Interviewer: The target is a STAS/SEC14 domain-containing protein from Alphaproteobacteria.

Target sequence: MLTTDTITEFDPGIANVHAFRITGAVTREDMAAMGERMNTLFDAVPKDQKIDMLLVFETERSAEPGANWSVDAMKAQAKAVTSVRNYVVANAPGDAGSIVETVGKALPVEAKSFDTEEAALAWLKTDEAKAA

Starting binder: MFEEELIKVFAEIVRELAKNEEQKKLLIKALLYVQYFAILDEISEEEDLTEEELEEFFKKFDEEAKEEEKRIEKILEEEEQ

Modelled complex:
Amino acid sequence: MLTTDTITEFDPGIANVHAFRITGAVTREDMAAMGERMNTLFDAVPKDQKIDMLLVFETERSAEPGANWSVDAMKAQAKAVTSVRNYVVANAPGDAGSIVETVGKALPVEAKSFDTEEAALAWLKTDEAKAA
Amino acid sequence: MFEEELIKVFAEIVRELAKNEEQKKLLIKALLYVQYFAILDEISEEEDLTEEELEEFFKKFDEEAKEEEKRIEKILEEEEQ
């Protein structure tokens, strides 16, 4: 389980869902650490399977400028496109939720934004979220 | 218009991860669009963006992505020789 200054991994109680709380503007170092953790999770998943991810925001700013500038973070983000089925955000600050959903339209990932953690968890339990 | 060093990093990641031509194209697109997300996220910290503005940015990103993909693919082809 990952714990950094801005990122805390938690068990959402849903099979195949890996969840993280974002409690501050994510730094480059914390983003790299999350990238390393995500790569470990992706490597543990059988080849023909994908996982769901949930990010719950408890912050007014999602990331510091330049937080994505590391090879580990970029590699994890690239792997996520081939390894993640549902990419779900809850309580995303500002326009980040709309941006996530719009970027997801360009990629083969189901990107969803919900106002609350409760709504995101409820959706992740539905047959729609589990459909392949 | 990404820096040459970043484009080389993208090519290196694609070479390491891609198992076939289909994955190569997907990974290139994924790397580019994650960076476009980061750019929009920084802009949205300063301004509220309308649906029309988001569409305009993504239209521009789609056009830029065509050129950036060619840059990455050229590096990958040169390394195969």

Every structure and binding outcome here is computed, and none is measured.

Hypothetically, would L6->V/L17->F, in the binder's first helix, make binding worse or better?

Designer: Worse, by prediction. One side chain shrinks and the other becomes aromatic, but neither design has a reliable placement on the target, so contacts cannot explain it. The starting binder remains the current lead.

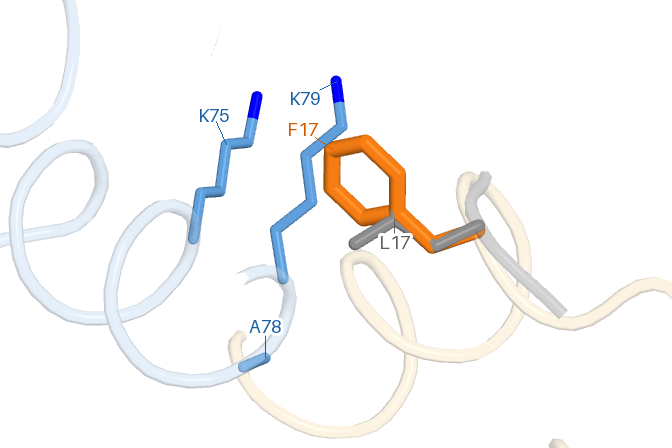
L17->F is shown near target K75, A78 and K79, with the old side chain gray, the new one orange and target residues blue. These views use one predicted model apiece and draw its polar contacts as dashes; only those that persist from model to model count as bonds in the text.

Interviewer: Is the loop mutation K19->E expected to enhance or reduce affinity?

Designer: It is expected to enhance it, and becomes the current lead. The binder now has a plausible placement, though E19 makes no consistent target contact. The charge reversal may help indirectly.

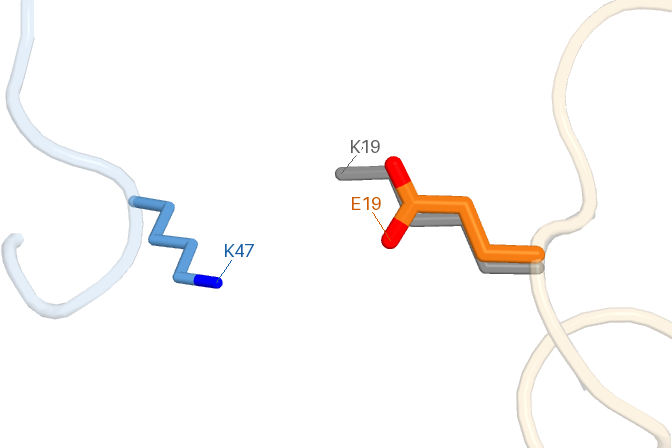
K19->E is shown with target K47.

Interviewer: Does Q35->N/L54->I raise, lower or preserve predicted binding?

Designer: It raises it. In helix 3, L54 only grazes target I99, whereas I54 rests against I99 and T102. In helix 2, position 35 stays in light contact, trading target N68 for W69 while keeping M74. Binder A38 and I39 also gain W69, although L6 and I13 lose contacts. The branched isoleucine may fit better, but the credit is shared, and both mutations carry forward.

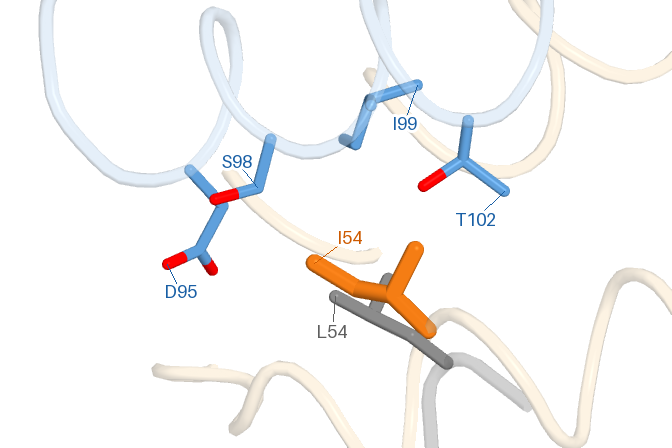
L54->I is shown with target D95, S98, I99 and T102.

Interviewer: Would E42->N, in helix 2, make binding worse or better?

Designer: Neither, in the model. E42 hydrogen-bonds to the target's G66 backbone and lies against W69, while the shorter N42 merely brushes P65. Gains elsewhere, including a hydrogen bond from binder N35 to target N68, may compensate. The current lead stays.

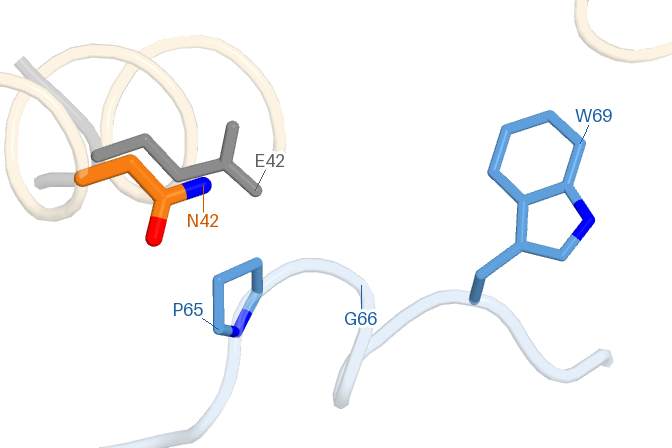
E42->N is shown with target P65, G66 and W69.

Interviewer: Is D41->I, next door, expected to enhance or reduce affinity?

Designer: It is expected to do neither. D41 skims target S62, A96 and I99, and isoleucine sits more firmly against the last two, as suits a nonpolar side chain. Other contacts come and go, however, with binder F37 losing target V100. The mutation is not kept.

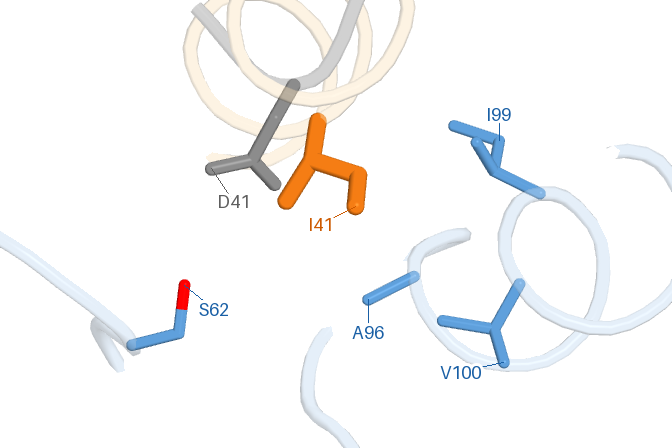
D41->I is shown with target S62, A96, I99 and V100.

Interviewer: What does F10->T/L17->T/L31->Y do to predicted binding?

Designer: It lowers it sharply, and the binder no longer has a dependable position. In the current lead, F10 touches target M74, L17 touches K75, and L31 touches M74 and A78. Two small polar threonines probably strip away hydrophobic surface, and tyrosine may crowd the site, but their effects cannot be separated.

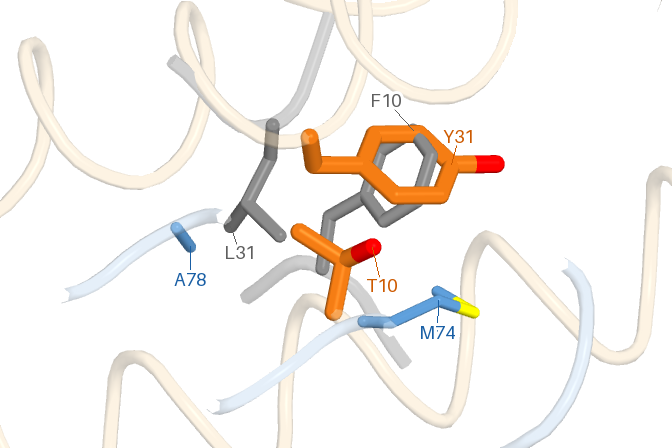
L31->Y and F10->T are shown with target M74 and A78.

Interviewer: Hypothetically, is the binder worse or better with K66->E?

Designer: Neither, by prediction. This helix 3 position has no lasting target contact with either charge, so the current lead stands.

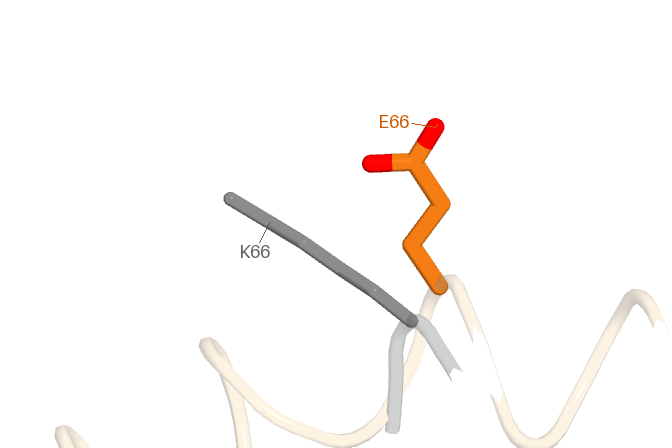
K66->E is shown, with no target residue close enough to draw.

Interviewer: Should Y33->R/E45->K/F58->L enhance or reduce affinity?

Designer: It is expected to reduce it, and the placement becomes uncertain. Binder Y33 had covered target A106 and L107, F58 had covered I99, T102 and V103, and E45 had formed a salt bridge with R61. Losing two aromatic rings and putting lysine near an arginine could each hurt. All three are discarded.

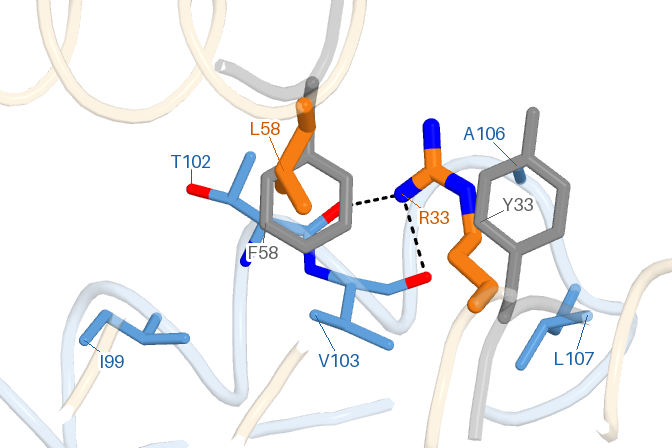
Y33->R and F58->L are shown with target I99, T102, V103, A106 and L107.

Interviewer: Does I13->V/E51->K raise, lower or preserve predicted binding?

Designer: It lowers it. In helix 1, I13 reaches target V71 and K75, while the smaller valine keeps only K75. In helix 3, K51 loses the glutamate's faint contact with target S98. Binder L26, Y33 and A38 shed contacts too, perhaps outweighing small gains in helix 1. Neither mutation stays.

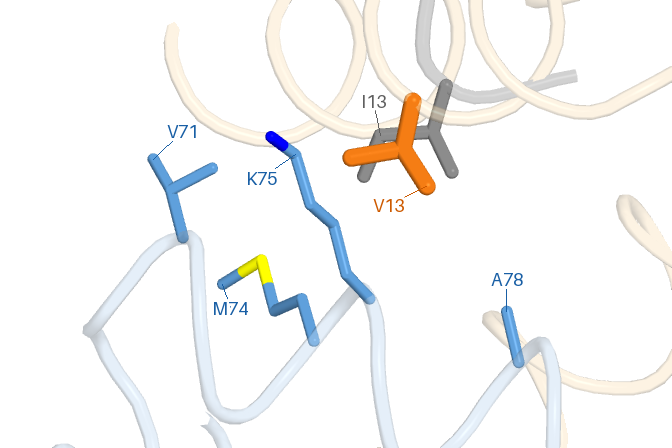
I13->V is shown with target V71, M74, K75 and A78.

Interviewer: Would E45->D/E47->I/E51->H make binding worse or better?

Designer: Neither, in the model. D45 retains the salt bridge to target R61, though with less packing. Loop position 47 stays at the fringe of target D95, and H51 gains a hydrogen bond to S98. These modest changes may balance out, and the current lead is unchanged.

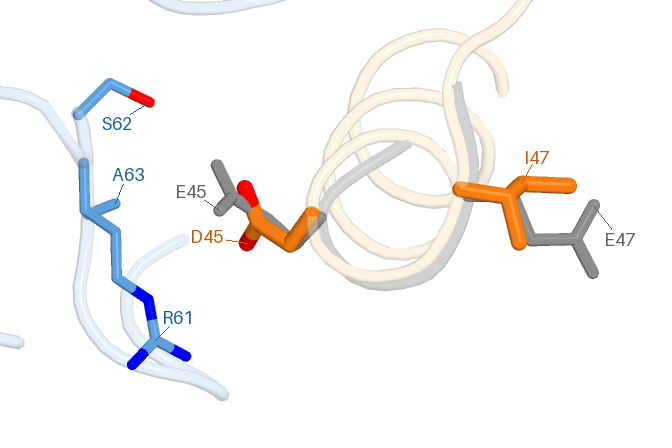
E45->D and E47->I are shown with target R61, S62 and A63.

Interviewer: Is E42->N/S44->E expected to enhance or reduce affinity?

Designer: It is expected to do neither. N42 again gives up the G66 hydrogen bond and W69 contact, lightly tracing the target loop from A63 to G66. Binder S44 lies against target D95, but E44 does not, perhaps because like charges repel. New contacts from binder L6, I13 and A30 may offset the losses. The pair is set aside.

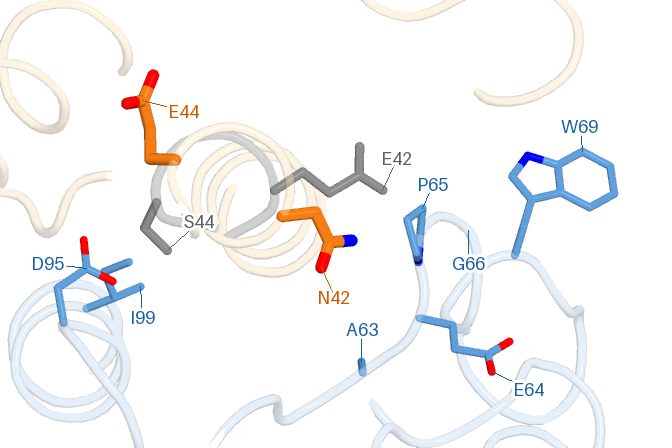
E42->N and S44->E are shown with target A63 through G66, W69, D95 and I99.

Interviewer: And how does predicted binding respond to E80->D?

Designer: It is preserved. Near the end of helix 3, neither acid engages the target consistently. The current lead keeps E80.

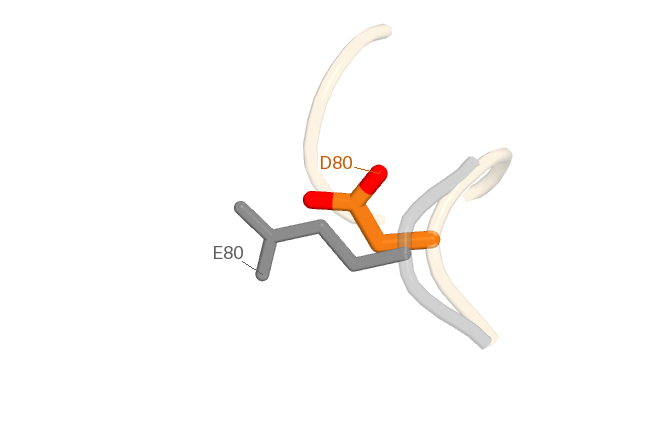
E80->D is shown, with no target residue within drawing range.

Interviewer: Hypothetically, would K29->E/F58->Y leave binding worse or better?

Designer: Worse, by prediction, so both are dropped. Binder K29 hydrogen-bonds to the target's A106 backbone, where a glutamate cannot donate to a carbonyl, and E29 only grazes A106 and L107. Y58 keeps target T102 and V103 but exchanges I99 for A106. Its hydroxyl may suit this largely nonpolar patch poorly, though either mutation could be responsible.

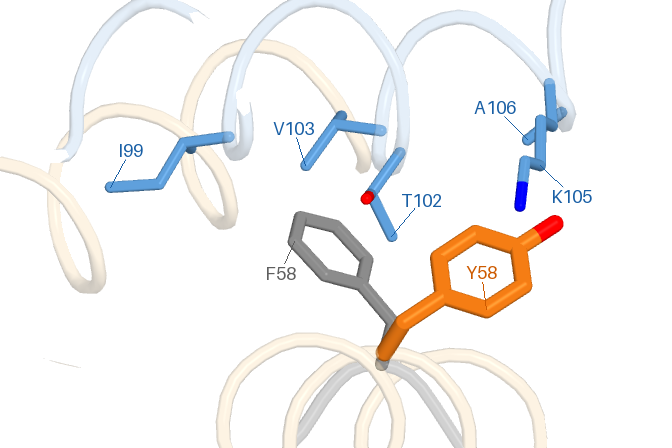
F58->Y is shown with target I99, T102, V103, K105 and A106.

Interviewer: Is L27->M/F37->G/E42->N, all in helix 2, expected to enhance or reduce affinity?

Designer: It is expected to enhance it greatly, and all three enter the current lead. M27 keeps the leucine's contact with target A78, and N42 settles against P65 in place of G66 and W69. F37 had pressed against I99, V100 and V103, while glycine scarcely reaches I99 and V103.

Interviewer: How could removing a ring fit that result?

Designer: It may let the helix seat differently, since binder I13, Q23 and A30 gain target M74, T82 and L107, respectively, while some other contacts disappear. That is only an inference. E42->N alone was predicted to be neutral, and the other mutations are not isolated.

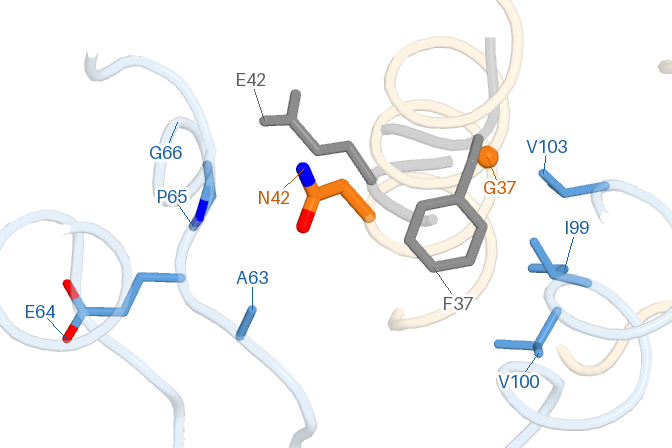
E42->N and F37->G are shown with target A63 through G66, I99, V100 and V103.

Interviewer: Does L17->M/K29->H/A30->D raise, lower or preserve predicted binding?

Designer: It lowers it greatly. M17 retains target K75 and K79, and H29 swaps contact with L107 for a hydrogen bond to the A106 backbone. D30 puts a charge against target V81 and L107, where alanine had simply met L107. Burying that acid is a plausible cost, though unproven. The current lead holds.

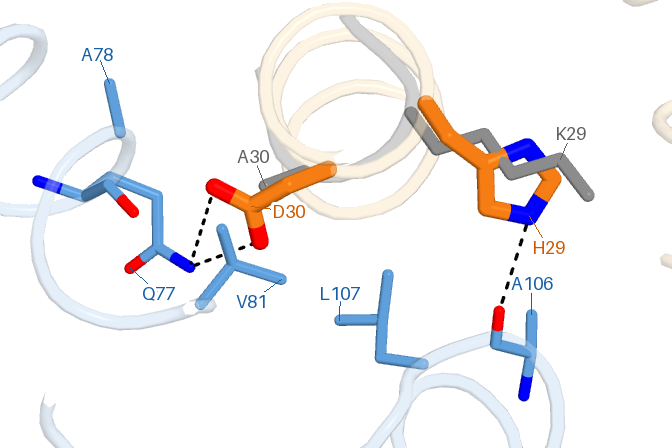
A30->D and K29->H are shown with target Q77, A78, V81, A106 and L107.

Interviewer: Would E19->D/A38->P make binding worse or better?

Designer: Worse, in the model. In the current lead, E19 forms a salt bridge with target K47, which the shorter aspartate loses. Position 38 brushes target N68 either way, but proline may distort helix 2, and binder N42 and E45 lose their P65 contact and R61 salt bridge. Neither mutation is retained.

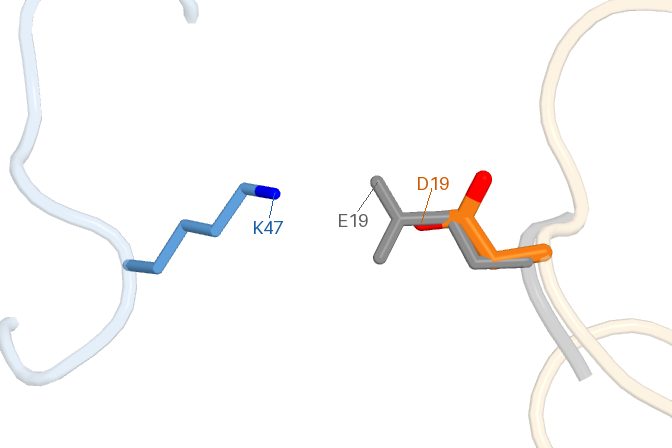
E19->D is shown with target K47.

Interviewer: Should L31->P/F58->L enhance or reduce affinity?

Designer: It is expected to reduce it severely, and is rejected. P31 keeps target M74 but trades A78 for Q77, while L58 keeps T102 and loses V103. Helix 1 contacts shift as well, breaking the salt bridge from binder E16 to target K75. A mid-helix proline and a smaller side chain at 58 could both contribute.

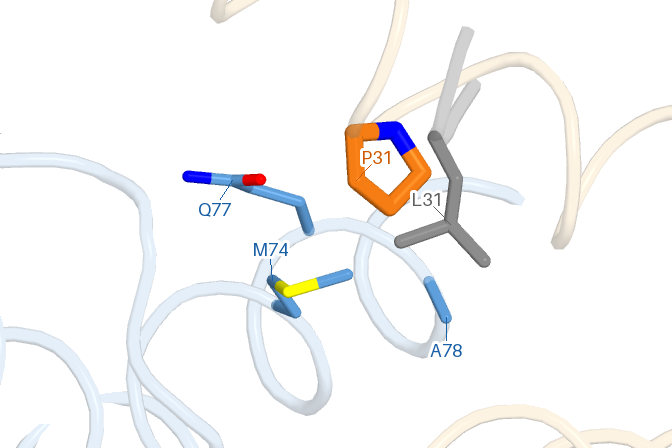
L31->P is shown with target M74, Q77 and A78.

Interviewer: What does D41->I/F58->W do to predicted binding?

Designer: It raises it, giving a new current lead. I41 exchanges a hydrogen bond to target S62 for nonpolar contact with A96 and I99. W58 spans I99, T102 and V103, where phenylalanine reached only the latter two. Binder N42 gains a hydrogen bond to the target's A63 backbone, while the E45 salt bridge and an L49 backbone hydrogen bond go. Fuller coverage of I99 may explain the gain. D41->I alone was neutral, but on an earlier lead, so tryptophan cannot take sole credit.

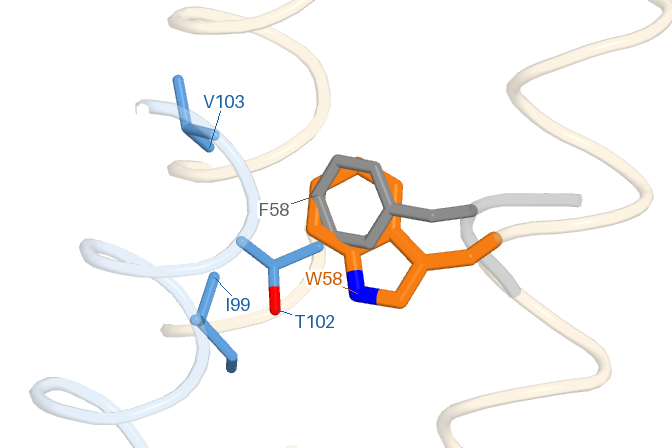
F58->W is shown with target I99, T102 and V103.

Interviewer: Hypothetically, would V34->I make binding worse or better?

Designer: Neither, by prediction. Both side chains meet target Q77 from helix 2, and isoleucine's added reach to L107 brings no clear benefit. V34 stays.

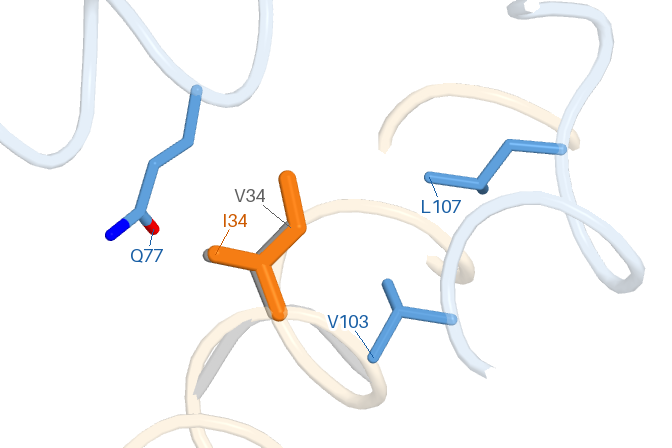
V34->I is shown with target Q77, V103 and L107.

Interviewer: Which design is best overall?

Designer: The one carrying K19->E/L27->M/Q35->N/F37->G/D41->I/E42->N/L54->I/F58->W. It has a confidently modelled interface and far better predicted binding than the start.

Final binder: MFEEELIKVFAEIVRELAENEEQKKLMIKALLYVNYGAILINISEEEDLTEEEIEEFWKKFDEEAKEEEKRIEKILEEEEQ

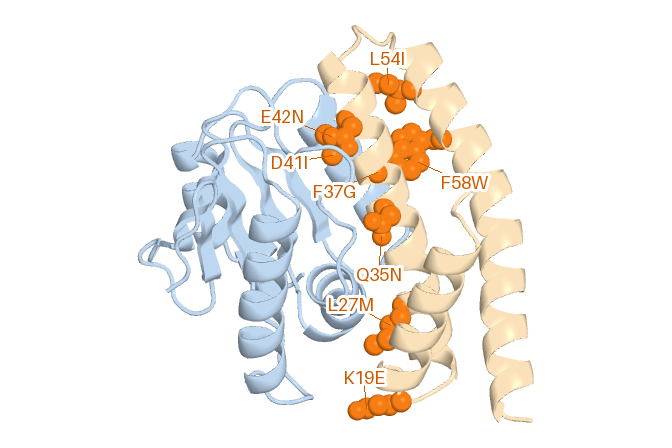
The final complex is shown with the target pale blue, the binder pale orange and side chains differing from the start as orange spheres.

Interviewer: What does this target want from a binder?

Designer: The predictions favor hydrophobic coverage of two helical patches. Binder L6, F10, I13, L17, M27 and L31 cover target M74, K75, A78 and K79. L40, I41 and the large ring of W58 cover A96, I99, T102 and V103, with A30 and Y33 meeting L107 and A106 nearby. The favored designs also have glycine at 37.

Around these patches, they favor glutamates at binder 16 and 19 for target K75 and K47, and hydrogen-bonding side chains at 35, 42 and 45 for Q77, the A63 backbone and S62.

They disfavor combinations that put proline in helix 2, an acid at 30, lysine at 45, leucine or tyrosine at 58, or smaller residues along the contact face of helix 1. Those warnings all come from grouped mutations, so the blame on any one is tentative.